The target is pseudouridine synthase.

Target sequence: MNSNKNSSRRRLEGKNSKPLSRKPSNKRTSKKDSSKSSQSSQTNSSTGIRLNKYIANSGVCSRREADTYIEHGSVKVNGKLVTEMGYKVQPDDVVQFDGTSITPEQKRYILLNKPKNYITTMDDDRGRKTVMDLVSNASKERIYPVGRLDRNTTGLLLFTNDGDLAKKLTHPKHNVRKLYHASLDRKLDLKDLEKLRGEVIIEGRKVFIDAVSYVDGQPKTEIGIEIHSGRNRIVRKIFEHVGYKVNKLDRVIFAELTKKNLPRGRWRALTNQEVSNLQMMK

Starting minibinder: DREILEAIDSMMERMAEIYEFMLEEARAAGNKGNREKEKALERIIGILQDMMDTLEEMMERADQ

Computed backbone of the complex, before any changes:
Amino acid sequence: MNSNKNSSRRRLEGKNSKPLSRKPSNKRTSKKDSSKSSQSSQTNSSTGIRLNKYIANSGVCSRREADTYIEHGSVKVNGKLVTEMGYKVQPDDVVQFDGTSITPEQKRYILLNKPKNYITTMDDDRGRKTVMDLVSNASKERIYPVGRLDRNTTGLLLFTNDGDLAKKLTHPKHNVRKLYHASLDRKLDLKDLEKLRGEVIIEGRKVFIDAVSYVDGQPKTEIGIEIHSGRNRIVRKIFEHVGYKVNKLDRVIFAELTKKNLPRGRWRALTNQEVSNLQMMK
Amino acid sequence: DREILEAIDSMMERMAEIYEFMLEEARAAGNKGNREKEKALERIIGILQDMMDTLEEMMERADQ
């Protein structure tokens, strides 16, 4: 984990003040309908993938490096040298890099039920165990976690090589649903639960809690809390604000993904439907 | 102020694009076996995530 994060994770203070309502109120401006109704045909002027991105998606180099290779004449499309930066690769195009045909890598979507004591990083200078050790055999393509979970937090963590999806799920405007199960050091008094349902201010910032409740059929130490904030340790800070220590914290829902059929420490690929749903999410 | 919210929103969009770009750079480095570059880019990615979180907080403060 990078200890140089000097800002508290973003707080939900002042955000359109309505729990989750900012996303529902924004839905009528979304273009979500267009993907189902309008993408049945392609136009010549705006279709295709920029050549540099196509090359980068094949895994041979980065987009920046691809620009250099294109300018220097290392790239052919359909047997013809292409040096223009704005070329858009069409579905039937054959792209060659140094004489070898290339295609985009297969997209992978891997869901891990992260166990305790693993850090969310590619590698750790201090030799600590990382989540990458747990998904090392999930694909031949390099995949990266979407977001992070603290070392002591367990639960759902998504990995992908789909940069567009990673960007979407990381951007706060998409209001990705996160549900946690917190196990507290003692029973949560009803009055403190009600405080969490009201206005909560932590470190001078308003914090939006989308929902909080006791977990049905369990002791009142077991709390379900839904948020969309990505701030580091925000759930722990929320409970500390009302005087409780979080002994265990488990992310049980991420977007629409659940722990169904996914034991602690194990991973699975997303289904095609799950991928489609994430791609169509607003 | 509406202009401030629009400026922060624009910065957020730009940072999300840079985040995608940095993921791509990290993958390219890893594919070439350059583990040190890949690790450095992962640290930069973490910083970008923190900055996007901070900008979201600033948007909420400016929302009047």

Every structure described here is modelled, and every effect on binding is a computed prediction that no experiment has tested.

Problem: The starting design serves as the first template. How does a variant with the binder mutations F21H and E57A compare with it?

Solution: It ranks higher and becomes the template. In helix 1, F21 lies against target R64, which the smaller, more polar histidine only grazes. In helix 2, E57 rests on target R231, while alanine meets both R231 and R205. The binder shifts, and its R61 gains a hydrogen bond to the backbone of target G204. Smaller side chains may let the helices settle better, but neither mutation can be credited alone.

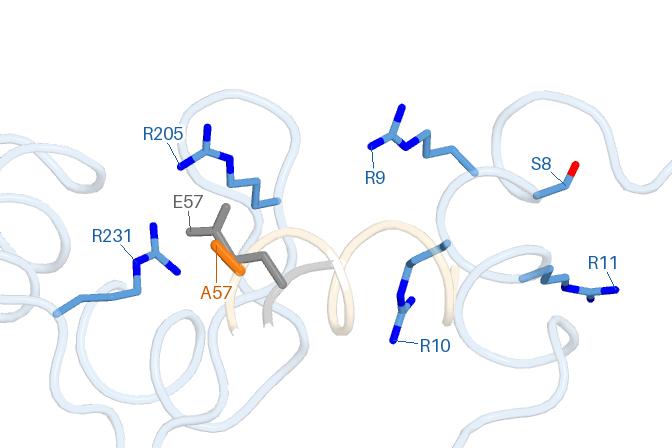
E57A is shown with target R205 and R231, with the old side chain in gray, the new one in orange and target residues in blue. Here and below, any dashes link polar atoms that lie close in one sampled model; some don't hold up in repeat predictions, and the text doesn't count them.

Problem: What happens when the binder takes E13M in helix 1 and D50Y in helix 2?

Solution: The variant ranks lower, so the template stays. Binder E13 hydrogen-bonds to target H171 and forms a salt bridge with K173, whereas methionine hardly reaches either. Binder D50 pairs with target R148, but tyrosine finds no lasting partner, and the pose shifts. Both mutations remove a negative charge that faces a positive one, which probably explains the drop, though their shares are unknown.

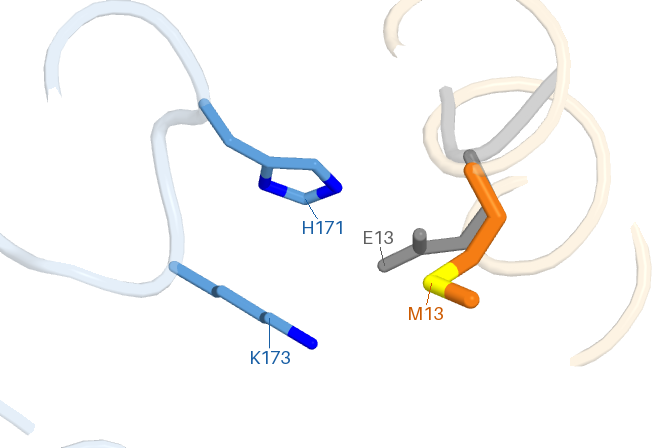
E13M is shown beside target H171 and K173.

Problem: T54E and R61E put two glutamates into the binder's second helix. Where does this variant rank?

Solution: Higher than the template, and both mutations are carried forward. T54 has no regular contact with the target, but E54 forms a salt bridge with target R205. R61 hydrogen-bonds to the backbone of target G204; E61 instead lies against R205 and bonds to the backbone of K206. As the pose shifts, binder E60 also gains a hydrogen bond to target H228. The likely lesson of the pair is that this positively charged loop suits acidic neighbors.

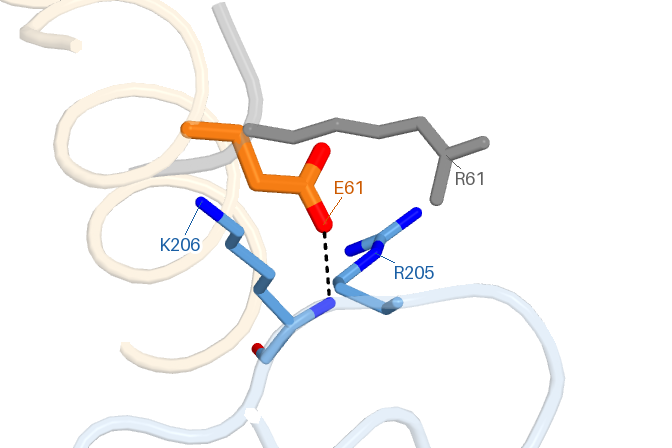
R61E is shown with target R205 and K206, with the old binder laid onto the new pose.

Problem: How does the binder fare with K32N in helix 1 and Q49W in helix 2?

Solution: Its rank is about the same, and neither mutation is kept. K32 forms a salt bridge with target E65, which asparagine trades for a hydrogen bond to the backbone of V60. Q49 hydrogen-bonds to target R148; tryptophan gives up that bond but spreads over G147, R148 and T170. Binder M52 loses touch with target P172. The gains and losses may simply cancel.

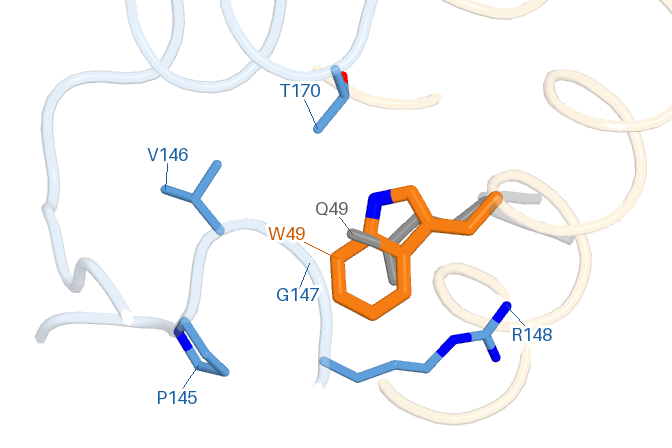
Q49W is shown near target G147, R148 and T170.

Problem: E20D shortens a side chain in helix 1, and E38Q removes a charge in helix 2. What follows?

Solution: The variant ranks far lower and is dropped. No reliable pose emerges, so only the old contacts offer clues. Binder E20 forms salt bridges with target K53, R63 and K167 and lies against G163 and K167. Binder E38 pairs with target R142 and hydrogen-bonds to Y144. Aspartate may be too short to reach the partners of E20, and glutamine cannot form a salt bridge, but this variant does not separate the two effects.

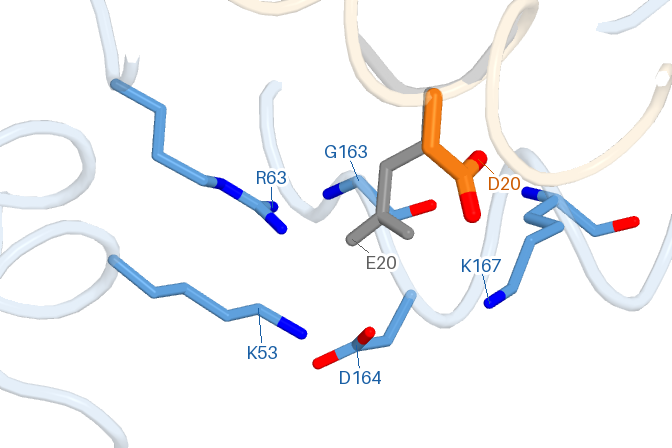
E20D is shown among target K53, R63, G163, D164 and K167, with the variant laid onto the earlier design's pose.

Problem: What is the effect of G46W, in the middle of the binder's second helix?

Solution: This single mutation ranks higher and joins the template. Glycine, with no side chain, scarcely meets target R148, while tryptophan rests against both T121 and R148. Binder R43 also picks up a salt bridge with target D125. The broad ring probably fills an empty space at the interface, and its flat face is well suited to lying along an arginine. Replacing glycine may steady the helix too.

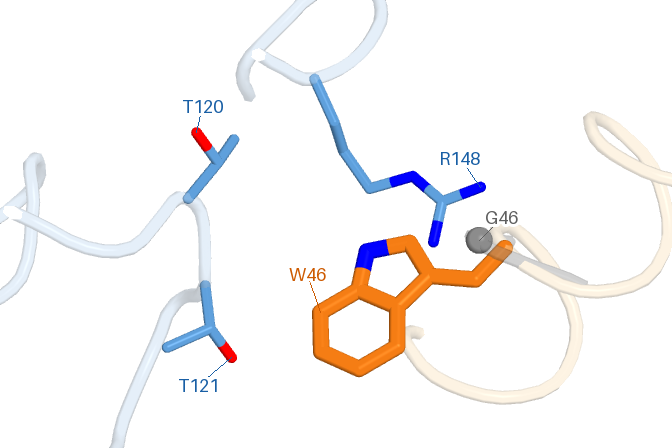
G46W is shown with target T120, T121 and R148.

Problem: How does a variant with D9Y and E20Q, both in helix 1, compare with the template?

Solution: It ranks far lower, and the template is unchanged. The binder adopts a different pose. There Y9 hydrogen-bonds to target N232, although D9 has no consistent contact. Q20 holds on to nothing, where E20 has salt bridges with target R63 and K167. Glutamine is as long as glutamate, so the missing charge may matter, but the tyrosine could also be drawing the binder out of place.

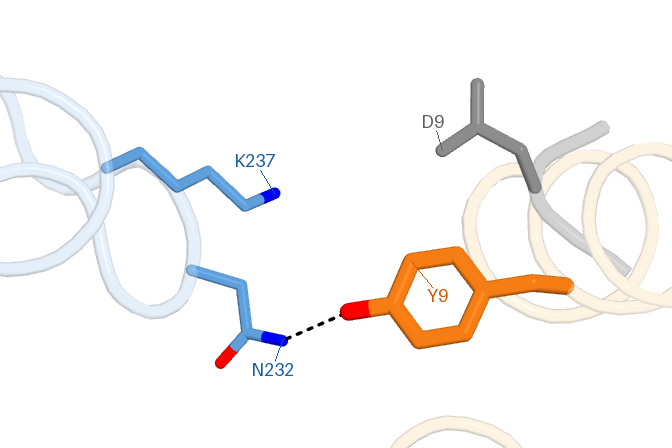
D9Y is shown with target N232 and K237, with the old binder laid onto the new pose.

Problem: And if the binder's position 9 takes D9E, with no other mutation?

Solution: The ranking hardly moves, so D9 stays. Neither acid makes a lasting contact with the target, and the extra length seems to reach nothing useful. The salt bridge from binder R43 to target D125 disappears at no evident cost.

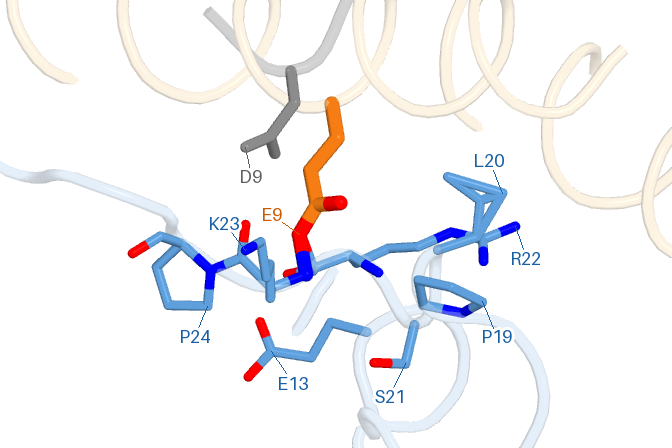
D9E is shown with the target's stretch from P19 to P24.

Problem: A16L places a larger hydrophobic side chain in helix 1. How does the variant do?

Solution: It ranks far lower and is discarded. Binder A16 sits against target K167 and H171, and with leucine there the complex has no dependable pose. Since this is the only mutation, the loss belongs to position 16. The helix probably approaches the target so closely that a methyl group fits and a branched side chain does not.

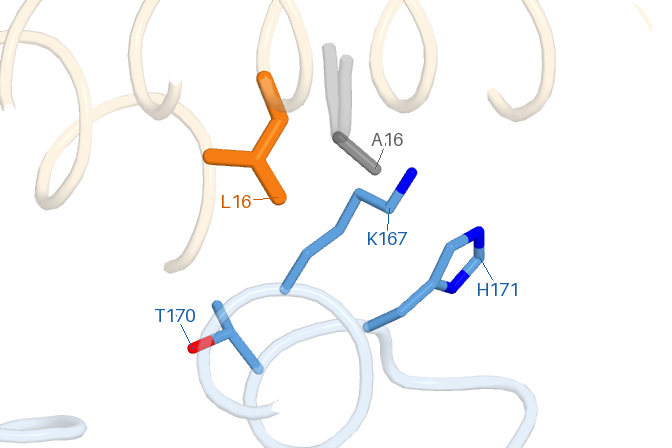
A16L is shown with target K167, T170 and H171, with the variant laid onto the earlier design's pose.

Problem: What does shortening another helix 1 glutamate, with E24D, do?

Solution: The variant ranks level with the template and is not adopted. Like E24, aspartate touches target S62, forms a salt bridge with R63 and hydrogen-bonds to the R63 backbone, though it no longer packs against that arginine. New links from binder K39 to target D123 and from binder Q49 to target T170 bring no clear benefit. Either acid appears long enough here.

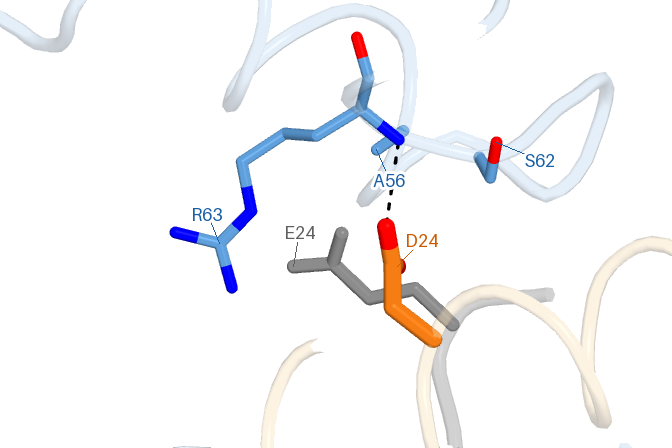
E24D is shown with target A56, S62 and R63.

Problem: Where does the binder stand with L23N in helix 1 and E60S near the end of helix 2?

Solution: This variant ranks far lower, leaving the template in place. L23 packs against the ring of target Y144, with which the polar asparagine makes only glancing contact. S60 still touches target F208 but lacks the hydrogen bond that E60 makes to H228, and the pose shifts. Losing hydrophobic cover on Y144 is a plausible cause, as is losing the bond, and both may contribute.

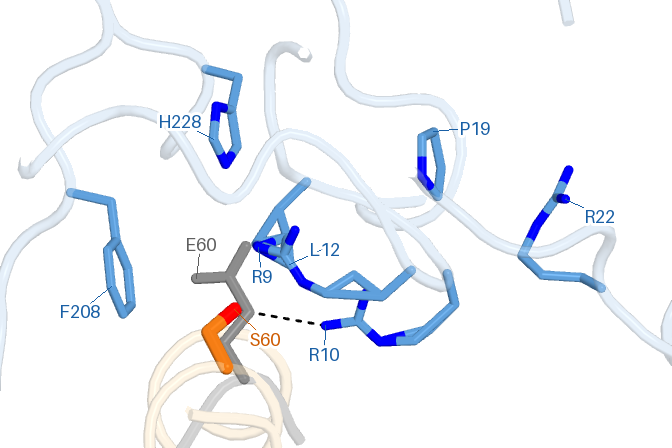
E60S is shown with target F208, H228 and nearby N-terminal target residues.

Problem: E25V and E38A replace a glutamate in each binder helix with a nonpolar residue. What is the result?

Solution: A lower rank, and neither mutation is retained. E25 hydrogen-bonds to target S62, which valine merely brushes. E38 lies against target R142 and Y144, with a salt bridge to the first and a hydrogen bond to the second, while alanine keeps no stable contact. Binder A26 and R27 lose contacts with Y144 as well. The cost could come from either position.

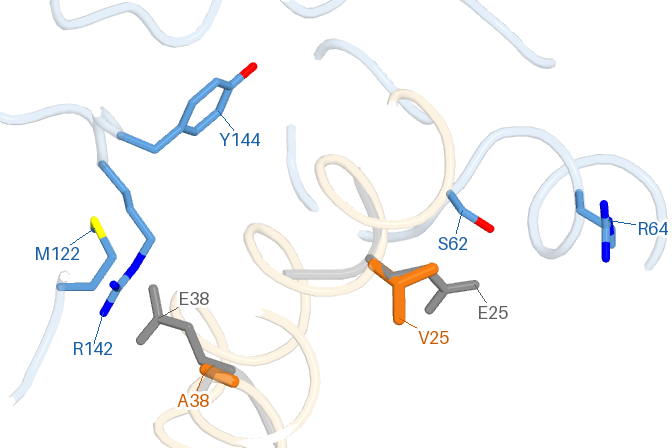
E38A and E25V are shown with target S62, R64, M122, R142 and Y144.

Problem: What happens when E20K alone reverses the charge at the binder's position 20?

Solution: The rank is much the same, and E20 remains. Lysine gives up the salt bridges to target R63 and K167 and puts a like charge near R63. However, it keeps the packing against G163 and K167 and pairs with target D164, an acid that E20 sits uncomfortably near. A negative charge is therefore not essential. This site offers partners of both signs and may want a long, charged side chain. That would fit the results with the short aspartate and the neutral glutamine, though each came with a second mutation.

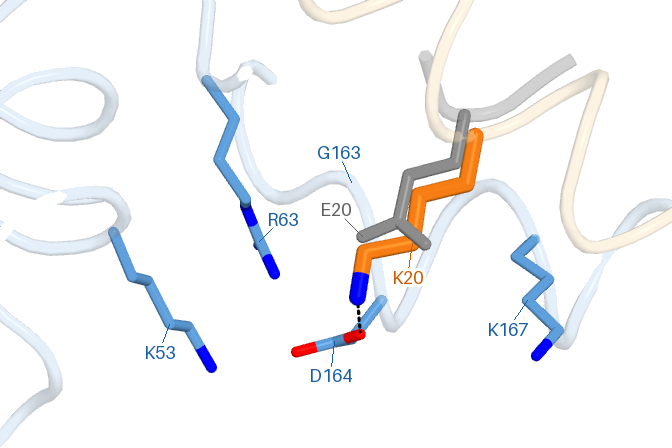
E20K is shown among target K53, R63, G163, D164 and K167.

Problem: How does the binder respond to E38V on its own?

Solution: It ranks higher, and the mutation is kept. Valine abandons the bonds from E38 to target R142 and Y144 and only skims M122 and D123, so its own contacts do not explain the gain. Nearby, however, binder A26 trades its backbone bond to target Y144 for packing on M122, binder R27 bonds to the backbone of target R142, and binder E24 meets target A56. Binder R35 also no longer sits near the like charge of R142. Valine may let its neighbors settle more closely. The glutamate's bonds are evidently dispensable, which casts suspicion on E20D and E25V in the earlier pairs, although glutamine and alanine need not behave like valine.

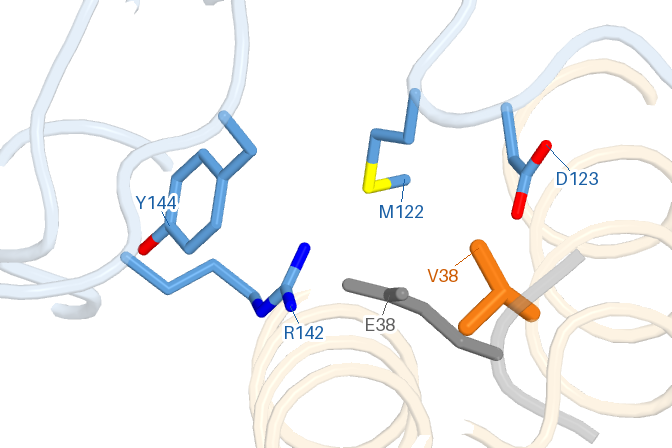
E38V is shown with target M122, D123, R142 and Y144.

The best design carries F21H, E38V, G46W, T54E, E57A and R61E. It ranks far higher than the start, and its interface is predicted with confidence.

Final sequence: DREILEAIDSMMERMAEIYEHMLEEARAAGNKGNREKVKALERIIWILQDMMDELEAMMEEADQ

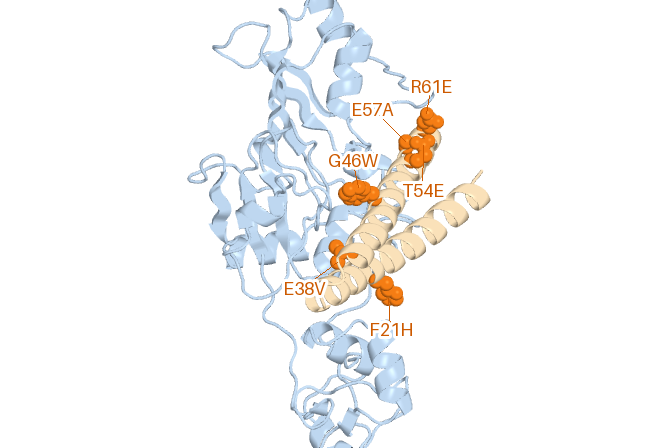
The whole final complex is shown with the target in pale blue, the binder in pale orange and the side chains that differ from the start as orange spheres.

For this target, the predictions favor a first helix that fits closely against target K167 and H171, with small alanine at binder position 16. Position 20 appears to need a long, charged side chain, either glutamate or lysine, while position 24 accepts either acid beside target R63. Paired mutations suggest keeping binder E13 by target H171 and K173, hydrophobic L23 on Y144, and E25 on S62.

In the second helix, single mutations support valine at 38 and tryptophan at 46, the latter against target T121 and R148. Glutamates at 54 and 61 are favored as a pair beside target R205 and K206, and alanine at 57 is favored together with histidine at 21 in helix 1. Binder D50 by target R148 and E60 by H228 look worth keeping, though neither is changed alone.

The clearest thing to avoid is bulk at position 16. The predictions also caution against a short or neutral residue at 20, a polar one at 23, and removing acids at 13 and 50 together. Salt bridges need judging one by one, since the design improves when it gives up the one at position 38.